# Designing an antibody Fv against [ribosomal protein bS18]-alanine N-acetyltransferase

The target is bacterial [ribosomal protein bS18]-alanine N-acetyltransferase: MRKEDIPRASHIERLSFPNPWSSNIFSVELEKEDFAFYYVMEYQHSLVAYGGYWKIRNEAHLITFAVHPSFRRKGLGSQLLQYLLKEIEKQNLDKVTLEVRSSNSTAQKFYQESGFKRIAIRPQYYIDTNEDAIVYWKILHPPLD

Starting Fv, numbered sequentially along each chain: VH: QVQLQESGPGLVKPSETLSLTCTVSGFSVEYQDFHWVRQAPGKGLEWLGVIYKLGYTYYNTPFTSRLTISVDTSKNQFSLKLSSVTAADTAVYYCARSDRGVIEHWGQGTLVTVSS VL: EIVLTQSPDFQSVTPKEKVTITCRASQSIDDFLHWYQQKPDQSPKLLIKHASKLLSGIPSRFSGSGSGTDFTLTINSLEAEDAATYYCQQNYSSPFTFGQGTKLEIK

The two are predicted to dock like this:
Amino acid sequence: MRKEDIPRASHIERLSFPNPWSSNIFSVELEKEDFAFYYVMEYQHSLVAYGGYWKIRNEAHLITFAVHPSFRRKGLGSQLLQYLLKEIEKQNLDKVTLEVRSSNSTAQKFYQESGFKRIAIRPQYYIDTNEDAIVYWKILHPPLD
Amino acid sequence: QVQLQESGPGLVKPSETLSLTCTVSGFSVEYQDFHWVRQAPGKGLEWLGVIYKLGYTYYNTPFTSRLTISVDTSKNQFSLKLSSVTAADTAVYYCARSDRGVIEHWGQGTLVTVSS
Amino acid sequence: EIVLTQSPDFQSVTPKEKVTITCRASQSIDDFLHWYQQKPDQSPKLLIKHASKLLSGIPSRFSGSGSGTDFTLTINSLEAEDAATYYCQQNYSSPFTFGQGTKLEIK
Repeated sequence: MRKEDIPRASHIERLSFPNPWSSNIFSVELEKEDFAFYYVMEYQHSLVAYGGYWKIRNEAHLITFAVHPSFRRKGLGSQLLQYLLKEIEKQNLDKVTLEVRSSNSTAQKFYQESGFKRIAIRPQYYIDTNEDAIVYWKILHPPLD
Repeated sequence: QVQLQESGPGLVKPSETLSLTCTVSGFSVEYQDFHWVRQAPGKGLEWLGVIYKLGYTYYNTPFTSRLTISVDTSKNQFSLKLSSVTAADTAVYYCARSDRGVIEHWGQGTLVTVSS
Repeated sequence: EIVLTQSPDFQSVTPKEKVTITCRASQSIDDFLHWYQQKPDQSPKLLIKHASKLLSGIPSRFSGSGSGTDFTLTINSLEAEDAATYYCQQNYSSPFTFGQGTKLEIK
């Protein structure tokens, strides 16, 4: 993701999240080059998806992942996620973690189909709807040697 | 539920360091973004700063030289230290949690008086 | 730094009346404006996020509107329990800032 991508990413962000980031918050995230990694996907020269993670110790924490609503169900989300997982593996990280709203069954199904497993629940994590966060986990590398 | 509880001395002498802790229950402090906000008696709210997960901090400009926000994961607490205090630092201090930058949950607040 | 200016600073109001509080930002902040209620000796409580999104459990007599620089909090048919100080707050850019507050009292 580059500075030029932020206006289009911000548009998708506002369509995708109850608490969207501002363009200025995206700019701050891009300055965290040592631990924050953000990627975009273009389709027919339009930015249609983006995602990013933070490297925390030996784990990647998926901080944001969104596909423009008009471009969903075309496999674009799966392609971007696989790209992120390959980049994470290049950094020799052991696993990827993420959180989703319990009401977001579409995102949960997407991550389950991508090999993520439900590990935990954070009760009433999201104050705006008083709903739980569901924690998902994916192990990236096979068992040892 | 997330619960936030401020604690610390109610009285601090001028020129000393104000030190507060916020005890978090229900969640690990490692997975959350936390803020400190203060309110001088009869005055409005003043944002002091934030600590994000990973321990990245951002402080409001007037406080960059005096303020430290830190996390103690073993006690599930985060803390505020404000050095070189004066009477102007007398306030109710709130700890708070945000979700993607929206401050949604507040502690009960604790009054700190800086007495000459 | 983004300055938020509220109007009025103070208002004495009769129950059942409509109350309007405004917040003006020193630059465009899109809809990154949030409204808090603070009753005496209590912590602030989030009422409305992103200019117009009412939180669950907040009475429907509260509403918000605006975008850019001019924002409005409206209380339709004021109740006695609505006597409080109201703050707007922006998270468009760091540092986060609050308006100076609007105190509502019941006549």

Every structure and outcome here is a computed prediction, with nothing measured in a lab.

## CDR-H2 and the target loop around N19

Up, down, or flat: predicted binding after VH K53L? In CDR-H2, K53 only grazes target W54 and I63.

Result: Flat, so the starting design remains the parent. Leucine packs against target W54 and I56, but neighboring VH L54 loses target W54, perhaps cancelling the gain.

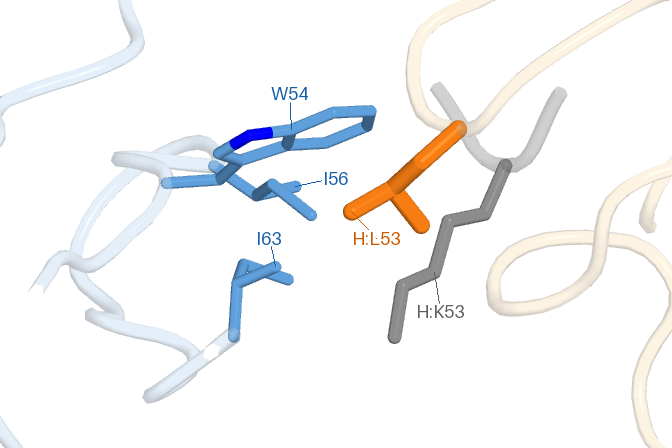
VH K53L near target W54, I56 and I63, with the old side chain gray, the new one orange and target residues blue. Here and below, any dashes link polar atoms that lie close in one sampled model; some don't hold up in repeat predictions, and the text doesn't count them.

Does VH K53L + VH D99Y improve predicted binding, or is it a liability? In CDR-H3, D99 hydrogen-bonds to target N19 through both backbone and side chain and forms a salt bridge with target R101.

Result: It's a predicted liability, with no reliable binding mode. Since K53L alone is neutral, replacing the aspartate and its polar bonds is the likely cause.

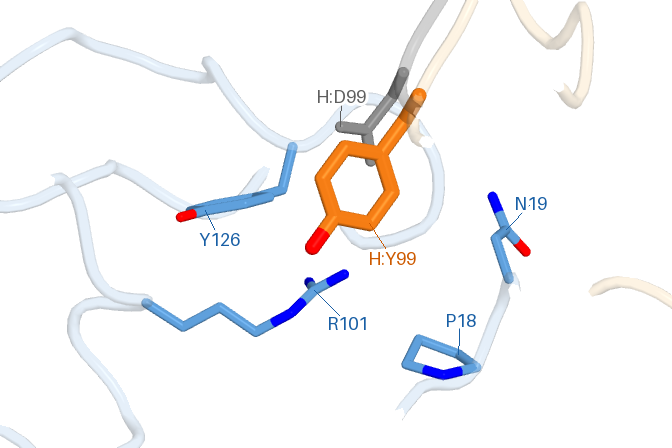
VH D99Y beside target P18, N19, R101 and Y126.

Is VL F32L + VL K49H a predicted gain-of-affinity mutant? In CDR-L1, F32 lies against target R14, P20, W21 and S22. Framework K49 hydrogen-bonds to target N19 and pairs with target D128.

Result: No, predicted affinity falls sharply, and the Fv cannot be placed with confidence. Leucine lacks the broad aromatic face, while histidine is shorter than lysine and mostly uncharged. Either could be responsible.

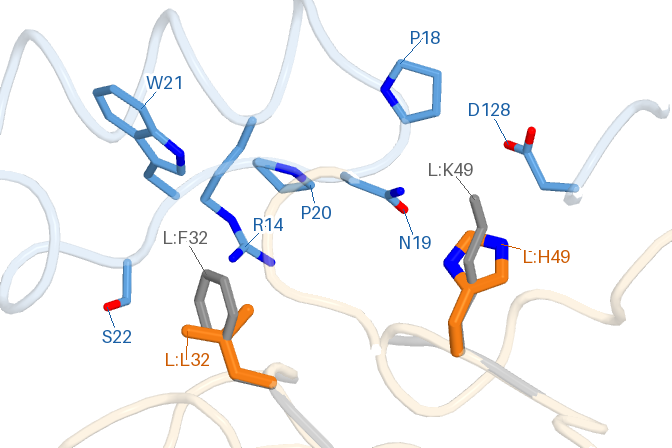
VL F32L + VL K49H laid onto the parent's pose, near target R14, N19, P20, W21, S22 and D128.

Do you expect VH K53A + VH Y56N to improve, impair, or maintain binding? K53 skims target W54 and I63, while Y56, also in CDR-H2, rests on target K32.

Result: It likely impairs predicted binding severely, leaving no dependable pose. Shrinking both side chains may remove too much packing surface.

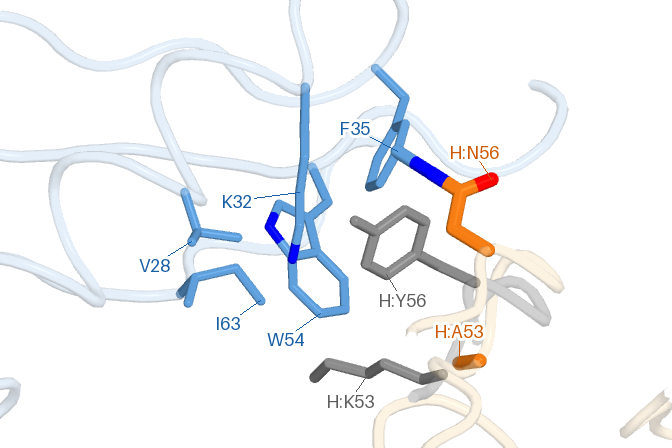
VH K53A + VH Y56N with target V28, K32, F35, W54 and I63.

Up, down, or flat: predicted binding after VH K53L + VH L54G + VL Y92N? Next to the lightly engaged K53, L54 contacts target W54 and I56. In CDR-L3, Y92 packs against target S22 and N24, and its backbone bonds to S22.

Result: Up in the prediction, and this mutant becomes the parent. VH L53 covers target strand residues W54, I56, H61 and I63, while VH G54 makes little contact. VL N92 keeps the backbone bond, and VL S93 gains a hydrogen bond to target N24. Glycine may give leucine room to settle on this largely nonpolar patch, although no single swap can take the credit.

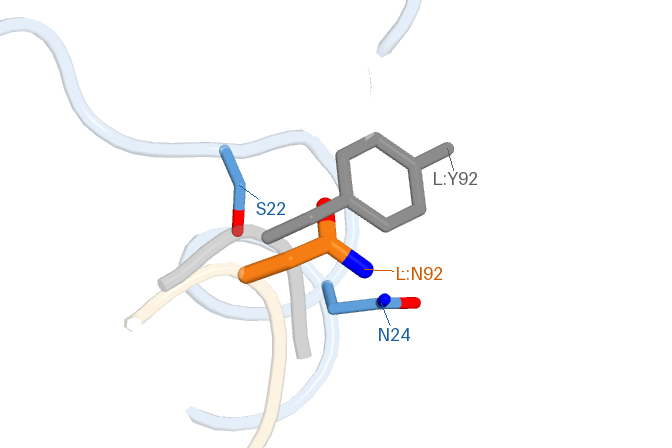
VL Y92N beside target S22 and N24.

## Aromatic contacts around CDR-H3

Does VH Y31F + VH E104Q + VL F32Y improve predicted binding, or is it a liability? In CDR-H1, Y31 touches target H61 and R122. In CDR-H3, E104 bonds to target N19 and touches I127, close to the like-charged D128. VL F32 covers target R14 and P20 through S22.

Result: It's a large predicted liability. VH F31 loses target R122, and VH Q104 loses the N19 bond. VL Y32 bonds to target R14 and the W21 backbone but leaves P20, and the salt bridge from VL D30 to target R14 disappears. These effects cannot be separated.

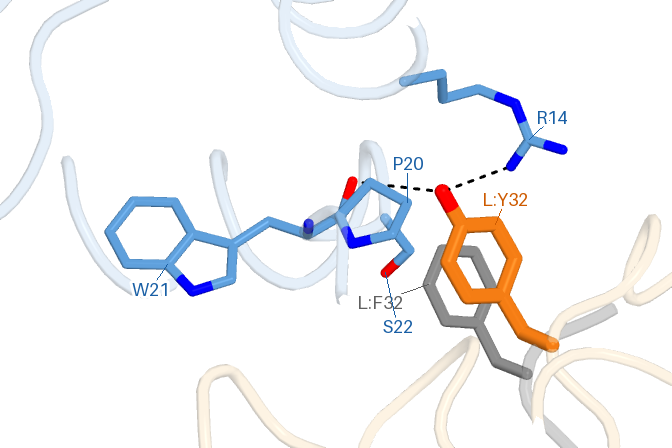
VL F32Y with target R14, P20, W21 and S22.

Is VH D99Y alone a predicted gain-of-affinity swap? In this parent, D99 makes two hydrogen bonds to target N19 and touches Y126.

Result: No, it reduces predicted affinity. Tyrosine keeps the backbone bond and contacts target N19, Y126 and I127. However, the side-chain bond is gone, and VH R100 loses bonds to target T64 and the I63 backbone. The added packing apparently fails to compensate.

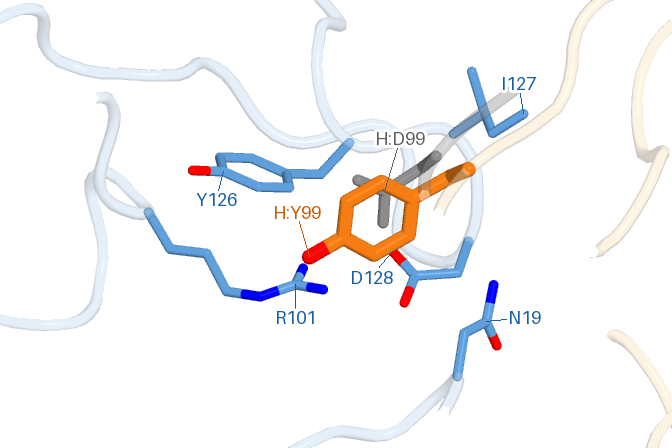
VH D99Y among target N19, R101, Y126, I127 and D128.

Do you expect VH F27I + VH R100Y + VH H105Y to improve, impair, or maintain binding? In CDR-H1, F27 touches target R122 and Y125, and in CDR-H3, H105 touches target I127. R100 pairs with target E13, lies against F17, N19 and W21, and hydrogen-bonds to N19, I63 and T64.

Result: It likely impairs predicted binding greatly, and no trustworthy complex emerges. Losing the arginine's network is a plausible cause, though the other swaps may contribute.

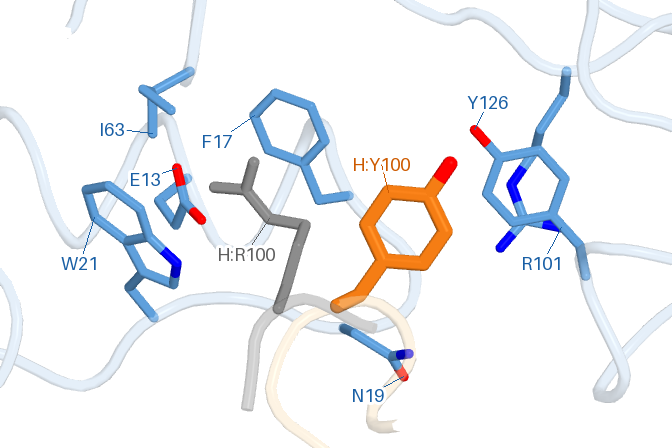
VH R100Y laid onto the parent's pose, near target E13, F17, N19, W21 and I63.

Up, down, or flat: predicted binding after VH Y31F + VH L53Y + VL S52N? Y31 meets target H61 and R122, and L53 covers target W54, I56, H61 and I63. In CDR-L2, S52 has no consistent contact.

Result: Predicted binding is far down. VH Y53 touches the same patch, and VL N52 remains unengaged. VH F31 again loses target R122, while VH D99 loses target Y126. Y31F is a suspect but is never tested alone, and these modest contact changes do not explain so large a drop.

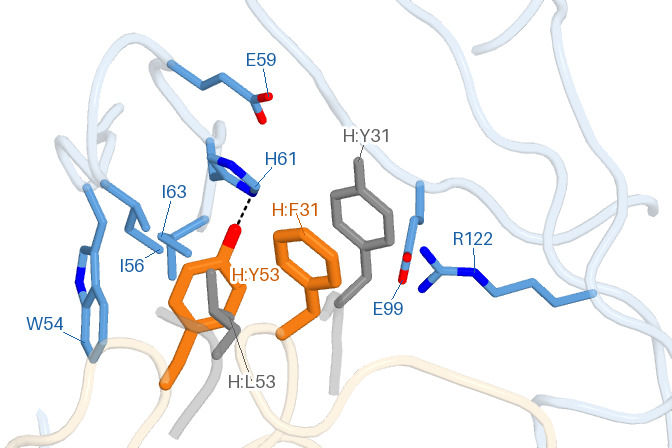
VH Y31F + VH L53Y near target W54, I56, H61, I63 and R122.

Does VH D99Y + VL S94Y improve predicted binding, or is it a liability? D99 engages target N19 and Y126, whereas S94, in CDR-L3, makes no lasting contact.

Result: It improves predicted binding, and both swaps enter the parent. VL Y94 reaches target helix residues I25 and V28, VH Y58 gains target V28 and K32, and VH Y99 lies against target N19, Y126, I127 and D128. Because D99Y alone hurts the same parent, S94Y makes the difference in this pair, probably by covering nonpolar surface beyond serine's reach.

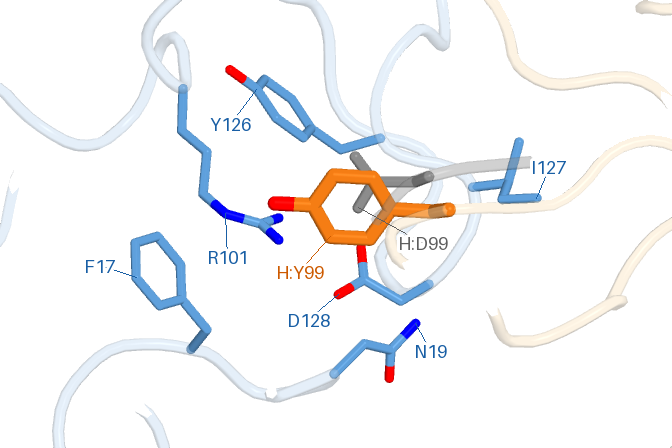
VH D99Y with target F17, N19, R101, Y126, I127 and D128.

## Polar side chains in CDR-H3 and CDR-L3

Is VH R100A a predicted gain-of-affinity swap? R100 forms a salt bridge with target E13, packs against F17, N19 and W21, and bonds to the N19 backbone.

Result: No, predicted affinity drops steeply, with no reliable pose. Alanine offers neither charge nor reach, which suggests that the arginine anchors the interface.

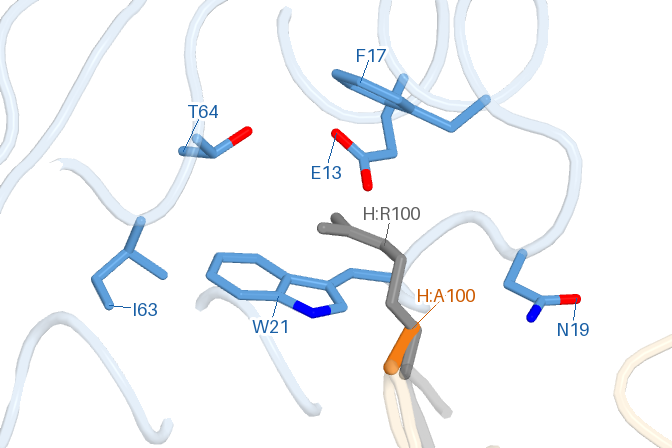
VH R100A facing target E13, F17, N19 and W21.

Do you expect VH Y56D + VH R100H to improve, impair, or maintain binding? Y56 now rests on target F35 and W54, and R100 holds target E13, F17, N19 and W21.

Result: It likely impairs predicted binding. VH D56 keeps target F35 and gains a salt bridge to K32 but loses W54. VH H100 retains only target N19. The new ion pair probably cannot offset losing the E13 bridge and the aromatic contacts.

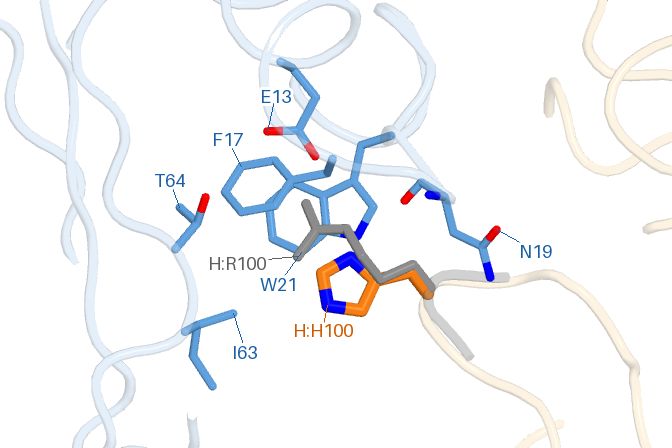
VH R100H near target E13, F17, N19 and W21.

Up, down, or flat: predicted binding after VH E104V? E104 touches target I127 and D128 and hydrogen-bonds to N19 and the D128 backbone.

Result: Down in the prediction. Valine keeps only the packing against target I127, and VH Y58 loses target K32. This site seems to need a side chain that can form hydrogen bonds.

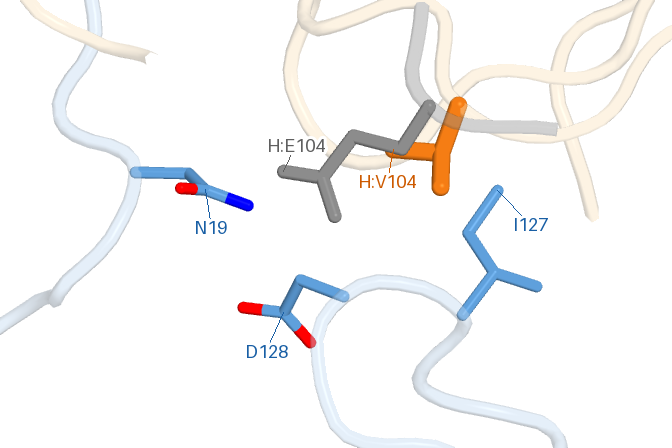
VH E104V beside target N19, I127 and D128.

Does VH E104Q improve predicted binding, or is it a liability? The parent's glutamate still engages target N19, I127 and D128.

Result: It improves predicted binding, and the mutant becomes the parent. VH Q104 gives up target N19 and D128 but packs against I127 and bonds to its backbone, while VH R97 gains a bond to the target Y125 backbone. Glutamine plausibly preserves hydrogen bonding without placing a negative charge near target D128. The earlier loss with E104Q may therefore reflect its companion swaps or a different parent.

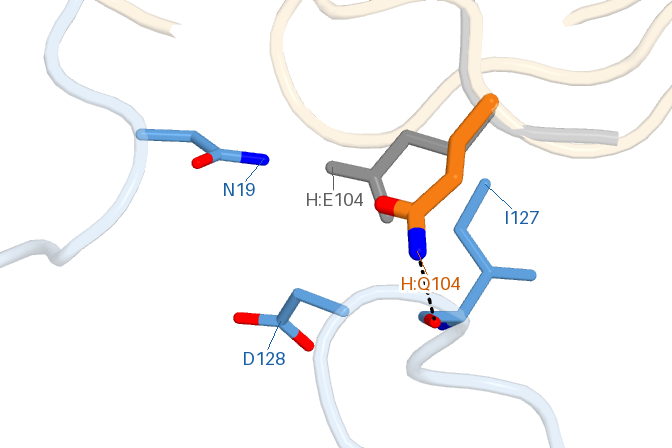
VH E104Q beside target N19, I127 and D128.

Is VL N92L a predicted gain-of-affinity swap? N92 bonds to target S22 through its backbone.

Result: No, predicted affinity is much lower, and the binding mode becomes uncertain. The contacts do not explain this, since leucine could make the same backbone bond.

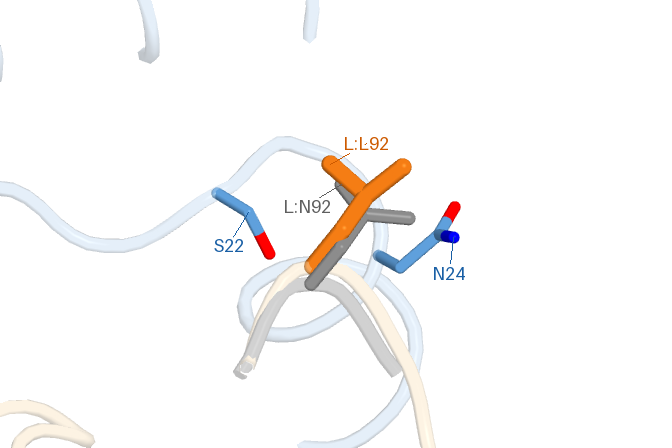
VL N92L near target S22 and N24.

## The whole interface

The best design carries VH K53L + L54G + D99Y + E104Q and VL Y92N + S94Y. It has a confidently modelled interface and is predicted to bind far better than the start.

Final Fv: VH: QVQLQESGPGLVKPSETLSLTCTVSGFSVEYQDFHWVRQAPGKGLEWLGVIYLGGYTYYNTPFTSRLTISVDTSKNQFSLKLSSVTAADTAVYYCARSYRGVIQHWGQGTLVTVSS VL: EIVLTQSPDFQSVTPKEKVTITCRASQSIDDFLHWYQQKPDQSPKLLIKHASKLLSGIPSRFSGSGSGTDFTLTINSLEAEDAATYYCQQNNSYPFTFGQGTKLEIK

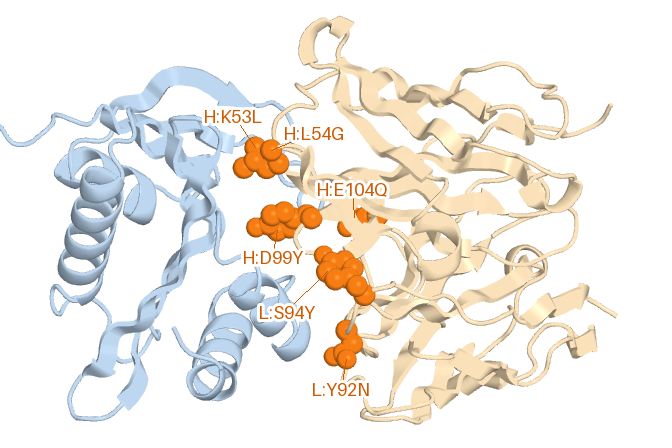
The final complex, with the target pale blue, the binder pale orange and side chains that differ from the start as orange spheres.

The predictions favor a binder that surrounds target N19 through S22, with arginine at VH 100 reaching target E13 and VL F32 and K49 retained alongside. They favor leucine at VH 53, next to glycine at VH 54, on the target's W54 and I56 patch, and tyrosine at VL 94 on target I25 and V28. Tyrosine at VH 99 is favored only alongside VL Y94. Near target I127 and D128, VH 104 does best with a neutral amide.

The predictions argue against shortening VH R100, placing valine at VH 104 or placing leucine at VL 92. Replacing VH Y31 or Y56 also looks risky, although that evidence comes only from combined swaps.